The binder, an 82-residue minibinder, covered a mostly helical patch on a YigZ family protein from Weissella. Glycine, alanine, proline, valine and isoleucine made up the nonpolar part of that surface, with charged and polar side chains alongside and loops at the edges.

Target sequence: MVEPYITIAPDTFTFEQVLKKSRFIVDLKRVSSEDEARDFIASIKKLHPKANHHVWAYTLGPNMEVQRASDDGEPSGTAAGPMLEVIKNNELHDIVVVQTRYFGGIKLGAGGLIRAYAGTLAQAVEAAQRVERIEQLLVAIRVDYAQLESLQYWLTQNAYLTHDISYAEQVTLQVAVDQNVFDQFEQDILEQTKGRTQLIKIAPTWIEVPYLRSVNGQTRTRR

Starting binder sequence: MDMDEVARAVAFDVMVLSDDPREIERLVRERVGEVEPGDRLEFAERMERVSDDQAREHPAWAEVLAKVRRAADAEAARLRRS

Predicted structure:
Amino acid sequence: MVEPYITIAPDTFTFEQVLKKSRFIVDLKRVSSEDEARDFIASIKKLHPKANHHVWAYTLGPNMEVQRASDDGEPSGTAAGPMLEVIKNNELHDIVVVQTRYFGGIKLGAGGLIRAYAGTLAQAVEAAQRVERIEQLLVAIRVDYAQLESLQYWLTQNAYLTHDISYAEQVTLQVAVDQNVFDQFEQDILEQTKGRTQLIKIAPTWIEVPYLRSVNGQTRTRR
Amino acid sequence: MDMDEVARAVAFDVMVLSDDPREIERLVRERVGEVEPGDRLEFAERMERVSDDQAREHPAWAEVLAKVRRAADAEAARLRRS
């Protein structure tokens, strides 16, 4: 089982500011492979062909197994390293960042560069829509129509989310359940339906929920 | 909670917010104050150690992290007096 992890919403996000007449432009994108990260970096370089620097960093995998970064001509340790630390401190996975700099004529010094690159990225991350990816198990629950209303009530009261309902000779509900509590869930469903049900594990799946500082258990739902 | 991980993140955050020694001292005191009272001294001491470690790992950060280290040392000294 993979622990929950944080990433950004899938759309490209852009943030820009001016510091000491230099423009710093952050582009963030969710990526699932190094090829995707490299393609995005190349695309930003083509978008800003006259910029002085295209600093980049990316992290991949639920455990950040891949971490890569480049200062792209900025003094070593002043841009890419600080950006990678922002990514790691915000626990961002499966993300590529490119920060494009147009030099404005005022030198920032090493400390100034660290603050510019890290600070601009931190502001971009704050403004971006973050999500938490959670691995769960989709479970199909088949019941008779007579049981549907009471089962739905029970699921709602216990903060389970129904992903889909299909209506045929019987009703089938697909419910996302944390794998660690499946055995208890199965027992509860059997009790609620007086044993007149079929439960089938469908497959592991990922759900995405808005990232919130208040951490709740897997059985709590978003409103 | 891994206190070293939090101390490292806080030291980095302070480093990127300012290079003014007075502002750095204020920020360090503020962040240590957010820790449970019984853990504050240990946290300030850990900030001192992690700032040294980060400066060694990243020489380009050394000048700014030295200010963070001194602020953490000053806060630890203040807490020992109380």
């Amino acid at each position: 089982m993979v622990e929950p992890y944080i990433t950004i919403a899938p759309d490209t996000f852009t943030f820009e500011q001016v510091l000491k007449k230099s423009r710093f432009i952050v582009d963030l994108k969710r990526v699932s492979s190094e090829d995707e990260a490299r393609d995005f970096i190349a695309s930003i370089k083509k978008l800003h062909p006259k910029a002085n620097h295209h600093v980049w960093a990316y992290t991949l995998g639920p455990n950040m197994e891949v971490q890569r970064a480049s200062d792209d001509g900025e003094p070593s340790g002043t841009a890419a390293g600080p950006m990678l630390e922002v990514i790691k401190n915000n626990e961002l996975h499966d993300i590529v960042v490119v920060q494009t700099r147009y030099f404005g004529g005022i030198k920032l010094g090493a400390g100034g560069l660290i603050r510019a690159y890290a600070g601009t990225l931190a502001q971009a991350v704050e403004a971006a829509q973050r999500v938490e990816r959670i691995e769960q198990l989709l479970v199909a629950i088949r019941v008779d129509y007579a049981q549907l209303e009471s089962l739905q009530y029970w699921l709602t009261q216990n903060a389970y989310l129904t992903h889909d309902i299909s209506y045929a000779e019987q009703v089938t509900l697909q419910v996302a359940v944390d794998q660690n509590v499946f055995d208890q869930f199965e027992q509860d469903i059997l009790e609620q339906t007086k044993g007149r049900t079929q439960l089938i594990k469908i497959a592991p799946t990922w759900i995405e929920v808005p990232y919130l500082r208040s951490v709740n258990g897997q059985t709590r739902t978003r409103r | 909670m891994d206190m070293d991980e939090v101390a490292r993140a806080v030291a980095f955050d302070v480093m990127v917010l300012s290079d003014d020694p007075r502002e750095i001292e204020r920020l360090v005191r503020e962040r240590v104050g957010e820790v449970e009272p019984g853990d504050r001294l240990e946290f300030a001491e850990r900030m001192e150690r992690v700032s040294d470690d980060q400066a060694r790992e990243h020489p380009a950060w050394a000048e700014v992290l030295a200010k963070v280290r001194r602020a953490a040392d000053a806060e630890a000294a203040r807490l020992r007096r109380s």

All structures and outcomes here are predictions, with no affinity measurements behind them. In the starting model, the binder met the target through F12 and V16 on helix 1, D19 in the following loop, and A60 and W61 on helix 4. Each mutant was made from the best design so far and compared with it.

## Mutant 1: D19Q

Binder D19 lay against target R115 and formed a salt bridge with it. With glutamine there, the design came out behind in the prediction, and no reliable binding pose emerged. Glutamine can hydrogen bond but has no negative charge, so the likely cost was the lost attraction to the arginine.

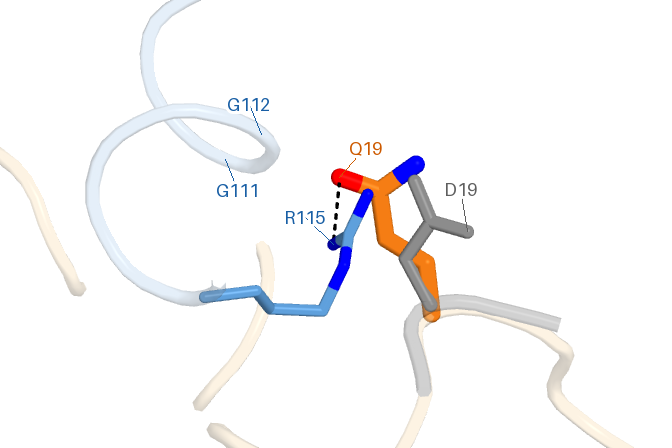
D19Q near target G111, G112 and R115, with the old side chain gray, the new one orange and target residues blue. Dashes in these pictures mark polar contacts in a single prediction; some don't hold up in repeat predictions, and the text doesn't count them.

## Mutant 2: F12N and V64G

On helix 1, F12 packed against target P82, E85, V86 and A118, while V64 on helix 4 only grazed target G111 and R115. The prediction put this pair far behind the start, and the binder could not be placed with confidence. Trading a broad nonpolar ring for a small amide was probably costly, and glycine may have loosened helix 4, but the two effects were not separated.

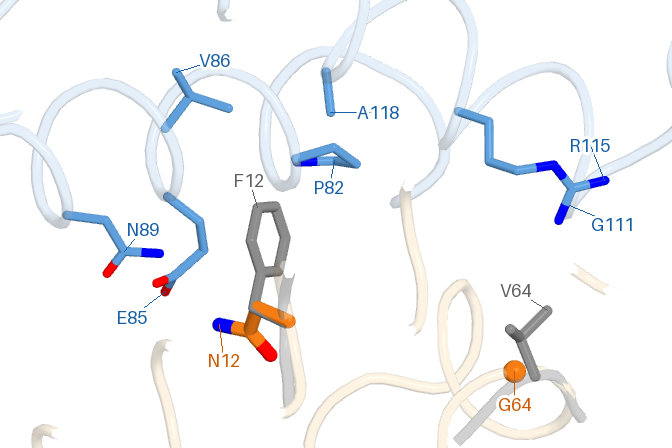
F12N and V64G laid onto the earlier pose, with target P82, E85, V86, G111, R115 and A118.

## Mutant 3: W61R

The binder's W61 hydrogen bonded to the backbone of target G77 and covered target G81, P82, E85 and I114. Arginine came out far behind in the prediction, with no dependable pose. It can also donate hydrogen bonds, but a flexible, charged side chain presumably could not replace a rigid indole on this largely nonpolar surface.

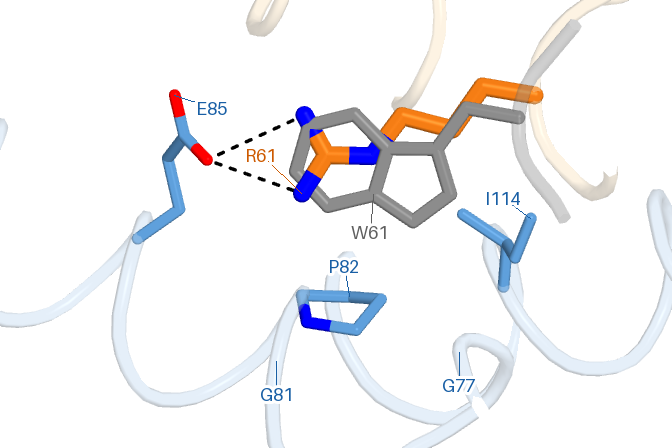
W61R among target G77, G81, P82, E85 and I114.

## Mutant 4: A60Q

A60, on binder helix 4, rested on G77 in a target loop. The glutamine version fell behind in the prediction, and its placement was uncertain. A methyl group can sit very close to a glycine, so the longer side chain may simply have lacked room.

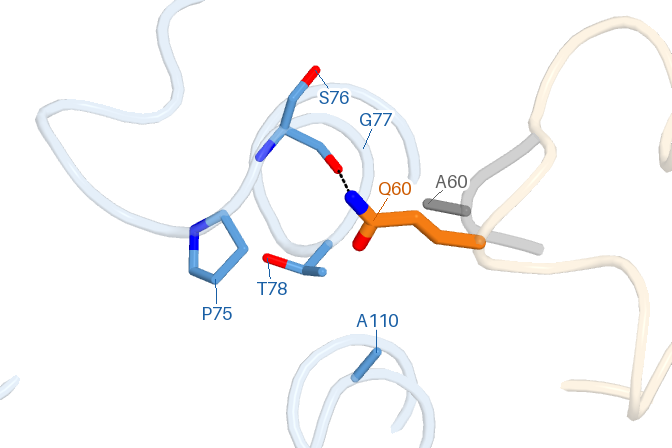
A60Q beside target P75, S76, G77, T78 and A110.

## Mutant 5: F12R

This change replaced the ring that lay across target P82, E85, V86 and A118. In the prediction it finished far behind, without a convincing pose. Arginine might have paired with target E85, but the rest of the patch was nonpolar and probably a poor place to bury a charge.

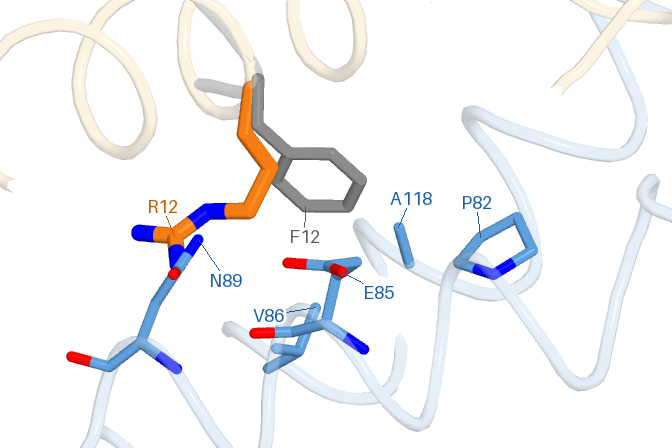
F12R laid onto the earlier pose, with target P82, E85, V86, N89 and A118.

## Mutant 6: V16D

One helical turn from F12, binder V16 touched target A118. Aspartate left the design far behind in the prediction, and no trustworthy complex was modelled. An alanine methyl offers a carboxylate nothing in exchange for the water it must shed, which likely explained the result.

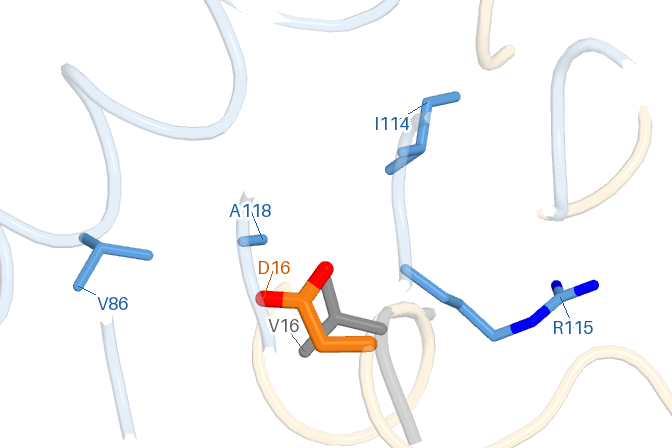
V16D laid onto the earlier pose, with target V86, I114, R115 and A118.

## Mutant 7: A9Y and L17D

Both helix 1 residues made only glancing contact, A9 with target N89 and L17 with target R115. Together the changes came out behind in the prediction, with the pose left in doubt. Tyrosine may have been too bulky, or aspartate may have destabilized the helix, but neither was tested alone.

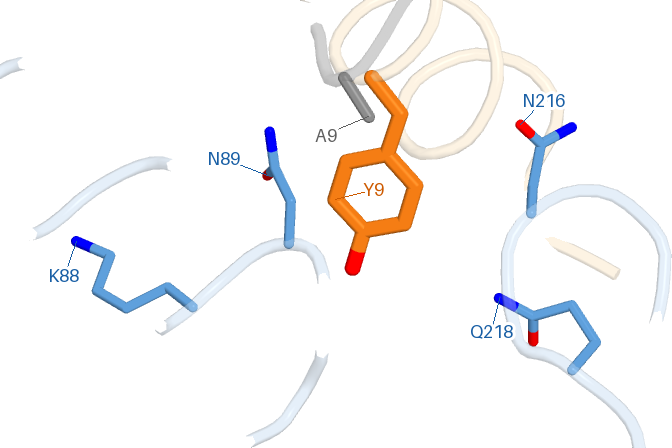
A9Y near target K88, N89, N216 and Q218.

## Mutant 8: L17V

Here L17, which just brushed target R115, became a smaller residue that was still nonpolar. The mutant came out ahead in the prediction and became the best design so far, so V17 was carried forward. Valine made the same marginal contact with R115, and the contacts therefore did not explain the gain.

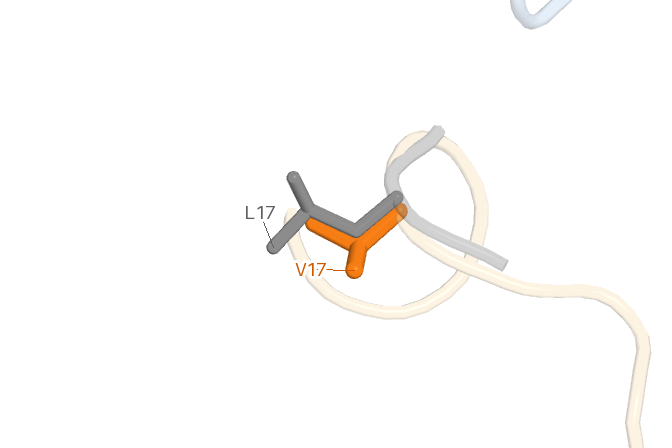
L17V, with no target residue close enough to be drawn.

## Mutant 9: R31V

R31, on binder helix 2, had no consistent contact with the target. Valine landed far behind the L17V design in the prediction. It made no lasting contact either, yet the binder shifted on the target. The cause may have been indirect, such as a role for arginine in maintaining the binder's own fold.

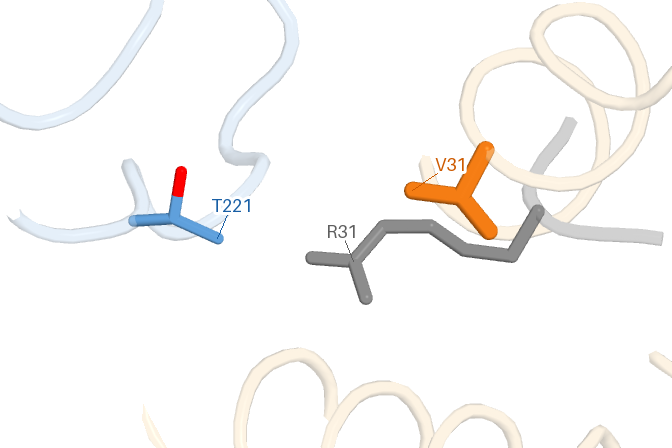
R31V shown with target T221.

## Mutant 10: A60Q and W61F

These helix 4 neighbors both met target G77, A60 by packing and W61 through a hydrogen bond, and W61 also covered target G81, P82, E85 and I114. The double mutant was predicted to be far behind. It adopted a different pose, in which Q60 hydrogen bonded to target N89 and the P82 backbone and leaned on E85, while F61 sat on target A118 and G119. Added bulk at 60 and loss of the indole NH at 61 could both have disrupted the original fit, and the new hydrogen bonds apparently did not compensate.

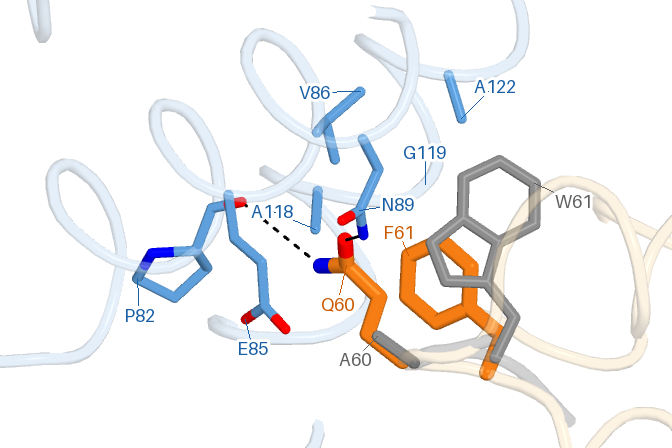
A60Q and W61F with the old binder laid onto the new pose, near target P82, E85, N89, A118 and G119.

## Mutant 11: V64Y

V64 on helix 4 scarcely reached target R115. Tyrosine came out far ahead in the prediction and joined V17 in the best design so far. Its ring packed against target G111 and I114, and it hydrogen bonded to the G111 backbone. Glycine leaves the main chain accessible, and tyrosine probably had the length and flat shape to use that opening. Elsewhere, binder M1 gained contact with target E91, while binder D19 lost its salt bridge to R115.

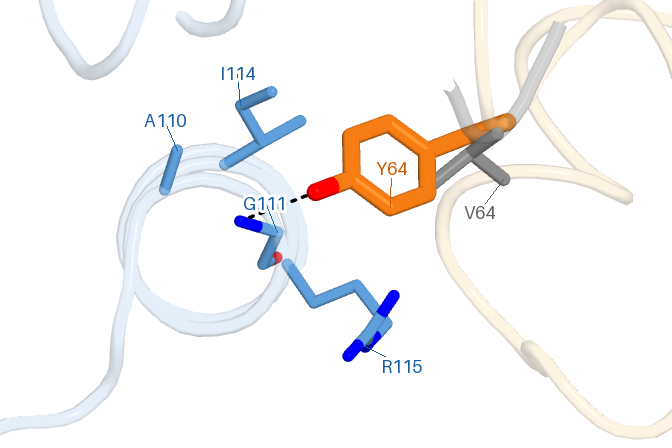
V64Y beside target A110, G111, I114 and R115.

## Mutant 12: F12V

F12 still spanned target P82, E85, V86 and A118. Shrinking it to valine put the design far behind in the prediction. Of those partners V12 kept only E85, although the backbone of binder A9 gained a hydrogen bond to target N89. Being nonpolar was apparently not enough without the ring's reach.

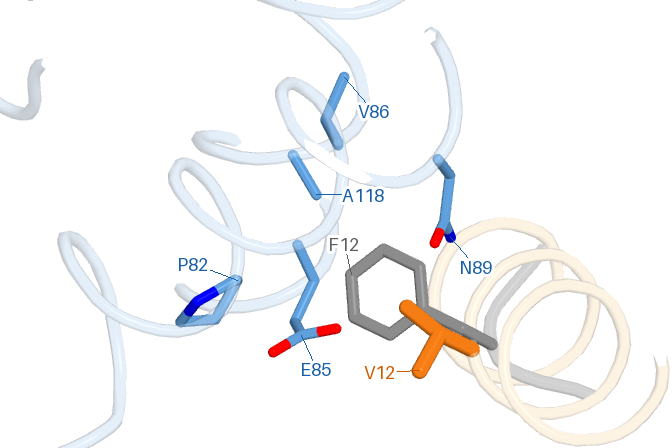
F12V facing target P82, E85, V86, N89 and A118.

## Mutant 13: M1R

At the binder's N terminus, M1 lay against target E91. Arginine came out about level in the prediction, so the best design so far was unchanged. R1 kept the packing and added a salt bridge to E91 and a hydrogen bond to the backbone of target N89. At a chain end, competition from water and lost flexibility may have offset those bonds.

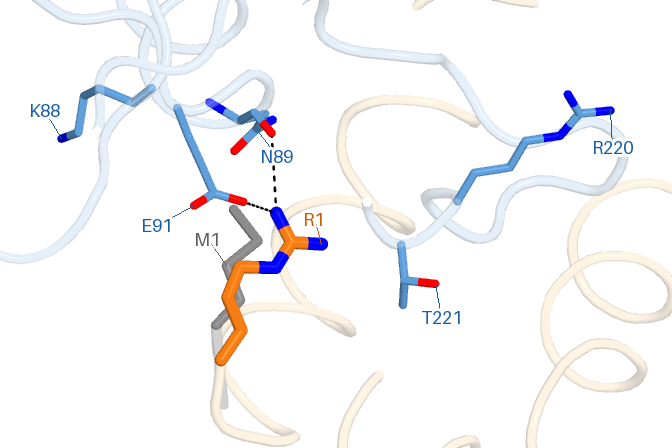
M1R near target K88, N89, E91, R220 and T221.

## Mutant 14: F12I and E36V

F12 covered target P82, E85, V86 and A118, whereas E36, in a binder loop, only skimmed target R223. The prediction placed this mutant far behind. I12 reached only E85, and V36 had no regular partner. Binder M1, A9 and W61 lost their packing on target E91, N89 and I114, respectively, though the A9 backbone gained a hydrogen bond to N89. Binder R8 paired with target E85 but also approached the like charge of target K88. The resemblance to F12V suggested the missing ring mattered, although E36V may have contributed.

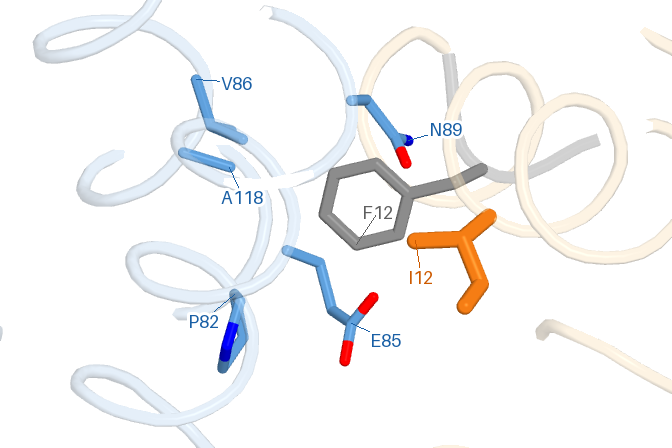
F12I facing target P82, E85, V86, N89 and A118.

## Mutant 15: M1R and V50G

M1 touched target E91, and V50 on binder helix 3 had no persistent target contact. This combination moved ahead in the prediction, and both changes were kept alongside V17 and Y64. R1 made the same contacts as in mutant 13, binder R8 gained a salt bridge to target E85, and binder D19 regained its bridge to target R115. Since M1R alone had been level, V50G seemed to matter, by itself or together with R1, perhaps by subtly changing how the helices sat.

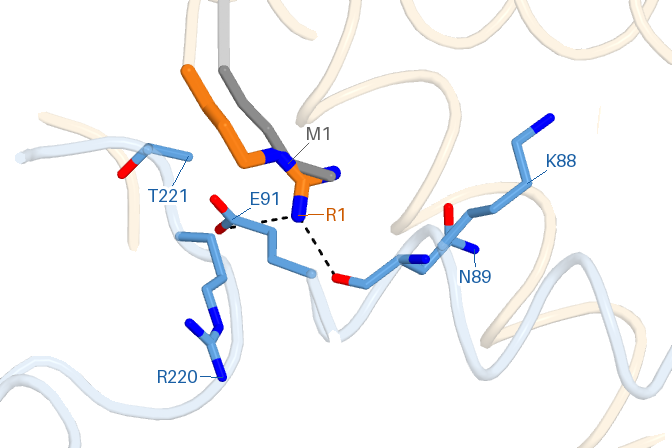
M1R with target K88, N89, E91, R220 and T221.

## Mutant 16: V16E and D19Y

Binder V16 sat on target A118, and binder D19 was paired with target R115. Changing both sent the design far behind in the prediction, with no well-defined pose. One change put a charge against a nonpolar spot and the other removed a matched charge, so either could have hurt, as mutants 6 and 1 suggested.

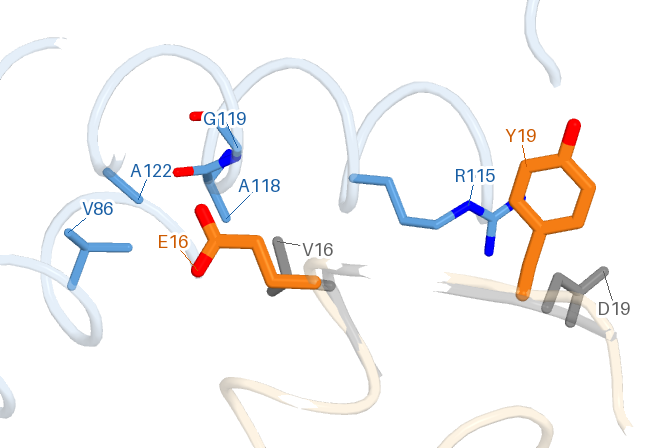
V16E and D19Y laid onto the earlier pose, with target V86, R115, A118, G119 and A122.

## Mutant 17: Y64R

Y64 packed against target G111 and I114 and hydrogen bonded to the G111 backbone. Arginine trailed far behind in the prediction. It retained only the packing on G111, and binder D19 lost both its packing and its salt bridge with target R115. The missing ring probably mattered, and a positive charge near R115 may have added repulsion.

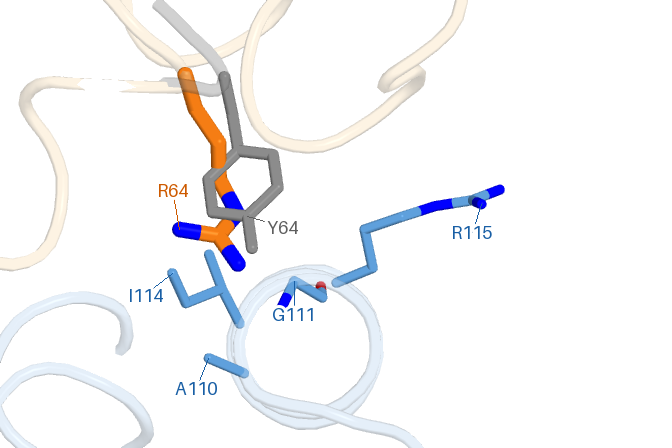
Y64R beside target A110, G111, I114 and R115.

## Mutant 18: M15Y and R31S

M15 on helix 1 lightly touched target I114 and R115, while R31 on helix 2 had no stable target partner. The pair came out far behind in the prediction and gave no reliable pose. Tyrosine may have crowded the interface, and replacing R31 had already been costly once, but the blame could not be assigned.

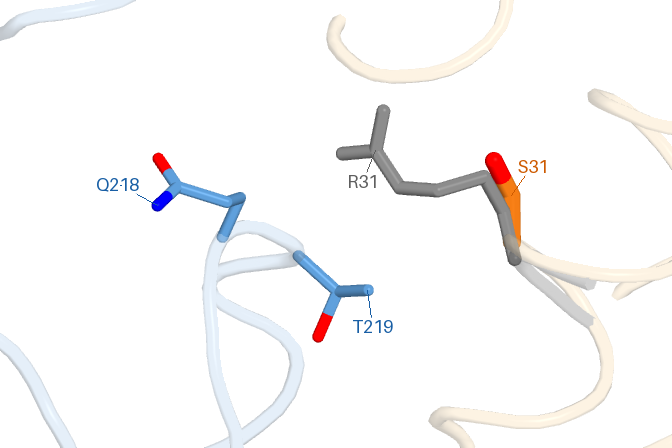
R31S laid onto the earlier pose, with target Q218 and T219.

The best design overall was mutant 15, which carried M1R, L17V, V50G and V64Y. It came out far ahead of the start in the prediction, with a confidently modelled interface.

Final binder sequence: RDMDEVARAVAFDVMVVSDDPREIERLVRERVGEVEPGDRLEFAERMERGSDDQAREHPAWAEYLAKVRRAADAEAARLRRS

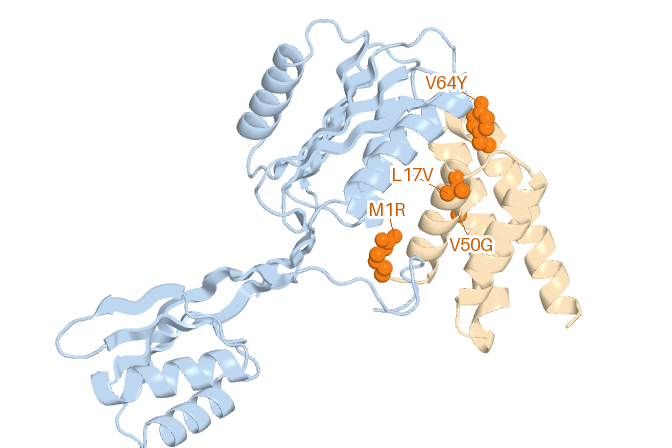
The final complex, with the target pale blue, the binder pale orange and side chains that differ from the start as orange spheres.

Against this target, the predictions favored three aromatic binder residues: F12 across target P82, E85, V86 and A118, W61 over target G81, P82, E85 and I114, and Y64 on target G111 and I114. The last two also hydrogen bonded to the backbones of target glycines. Around them, the preferred binder had a small residue at 60, a nonpolar one at 16, valine at 17 and aspartate at 19, facing target R115. Salt bridges from binder R1, R8 and E36 to target E91, E85 and R222 completed the final model, though extra polar contacts did not reliably put a design ahead.

The predictions disfavored arginine at any of the aromatic positions, smaller side chains at 12, a negative charge at 16 and added bulk at 60. They also favored keeping binder R31, even though it had no consistent contact with the target.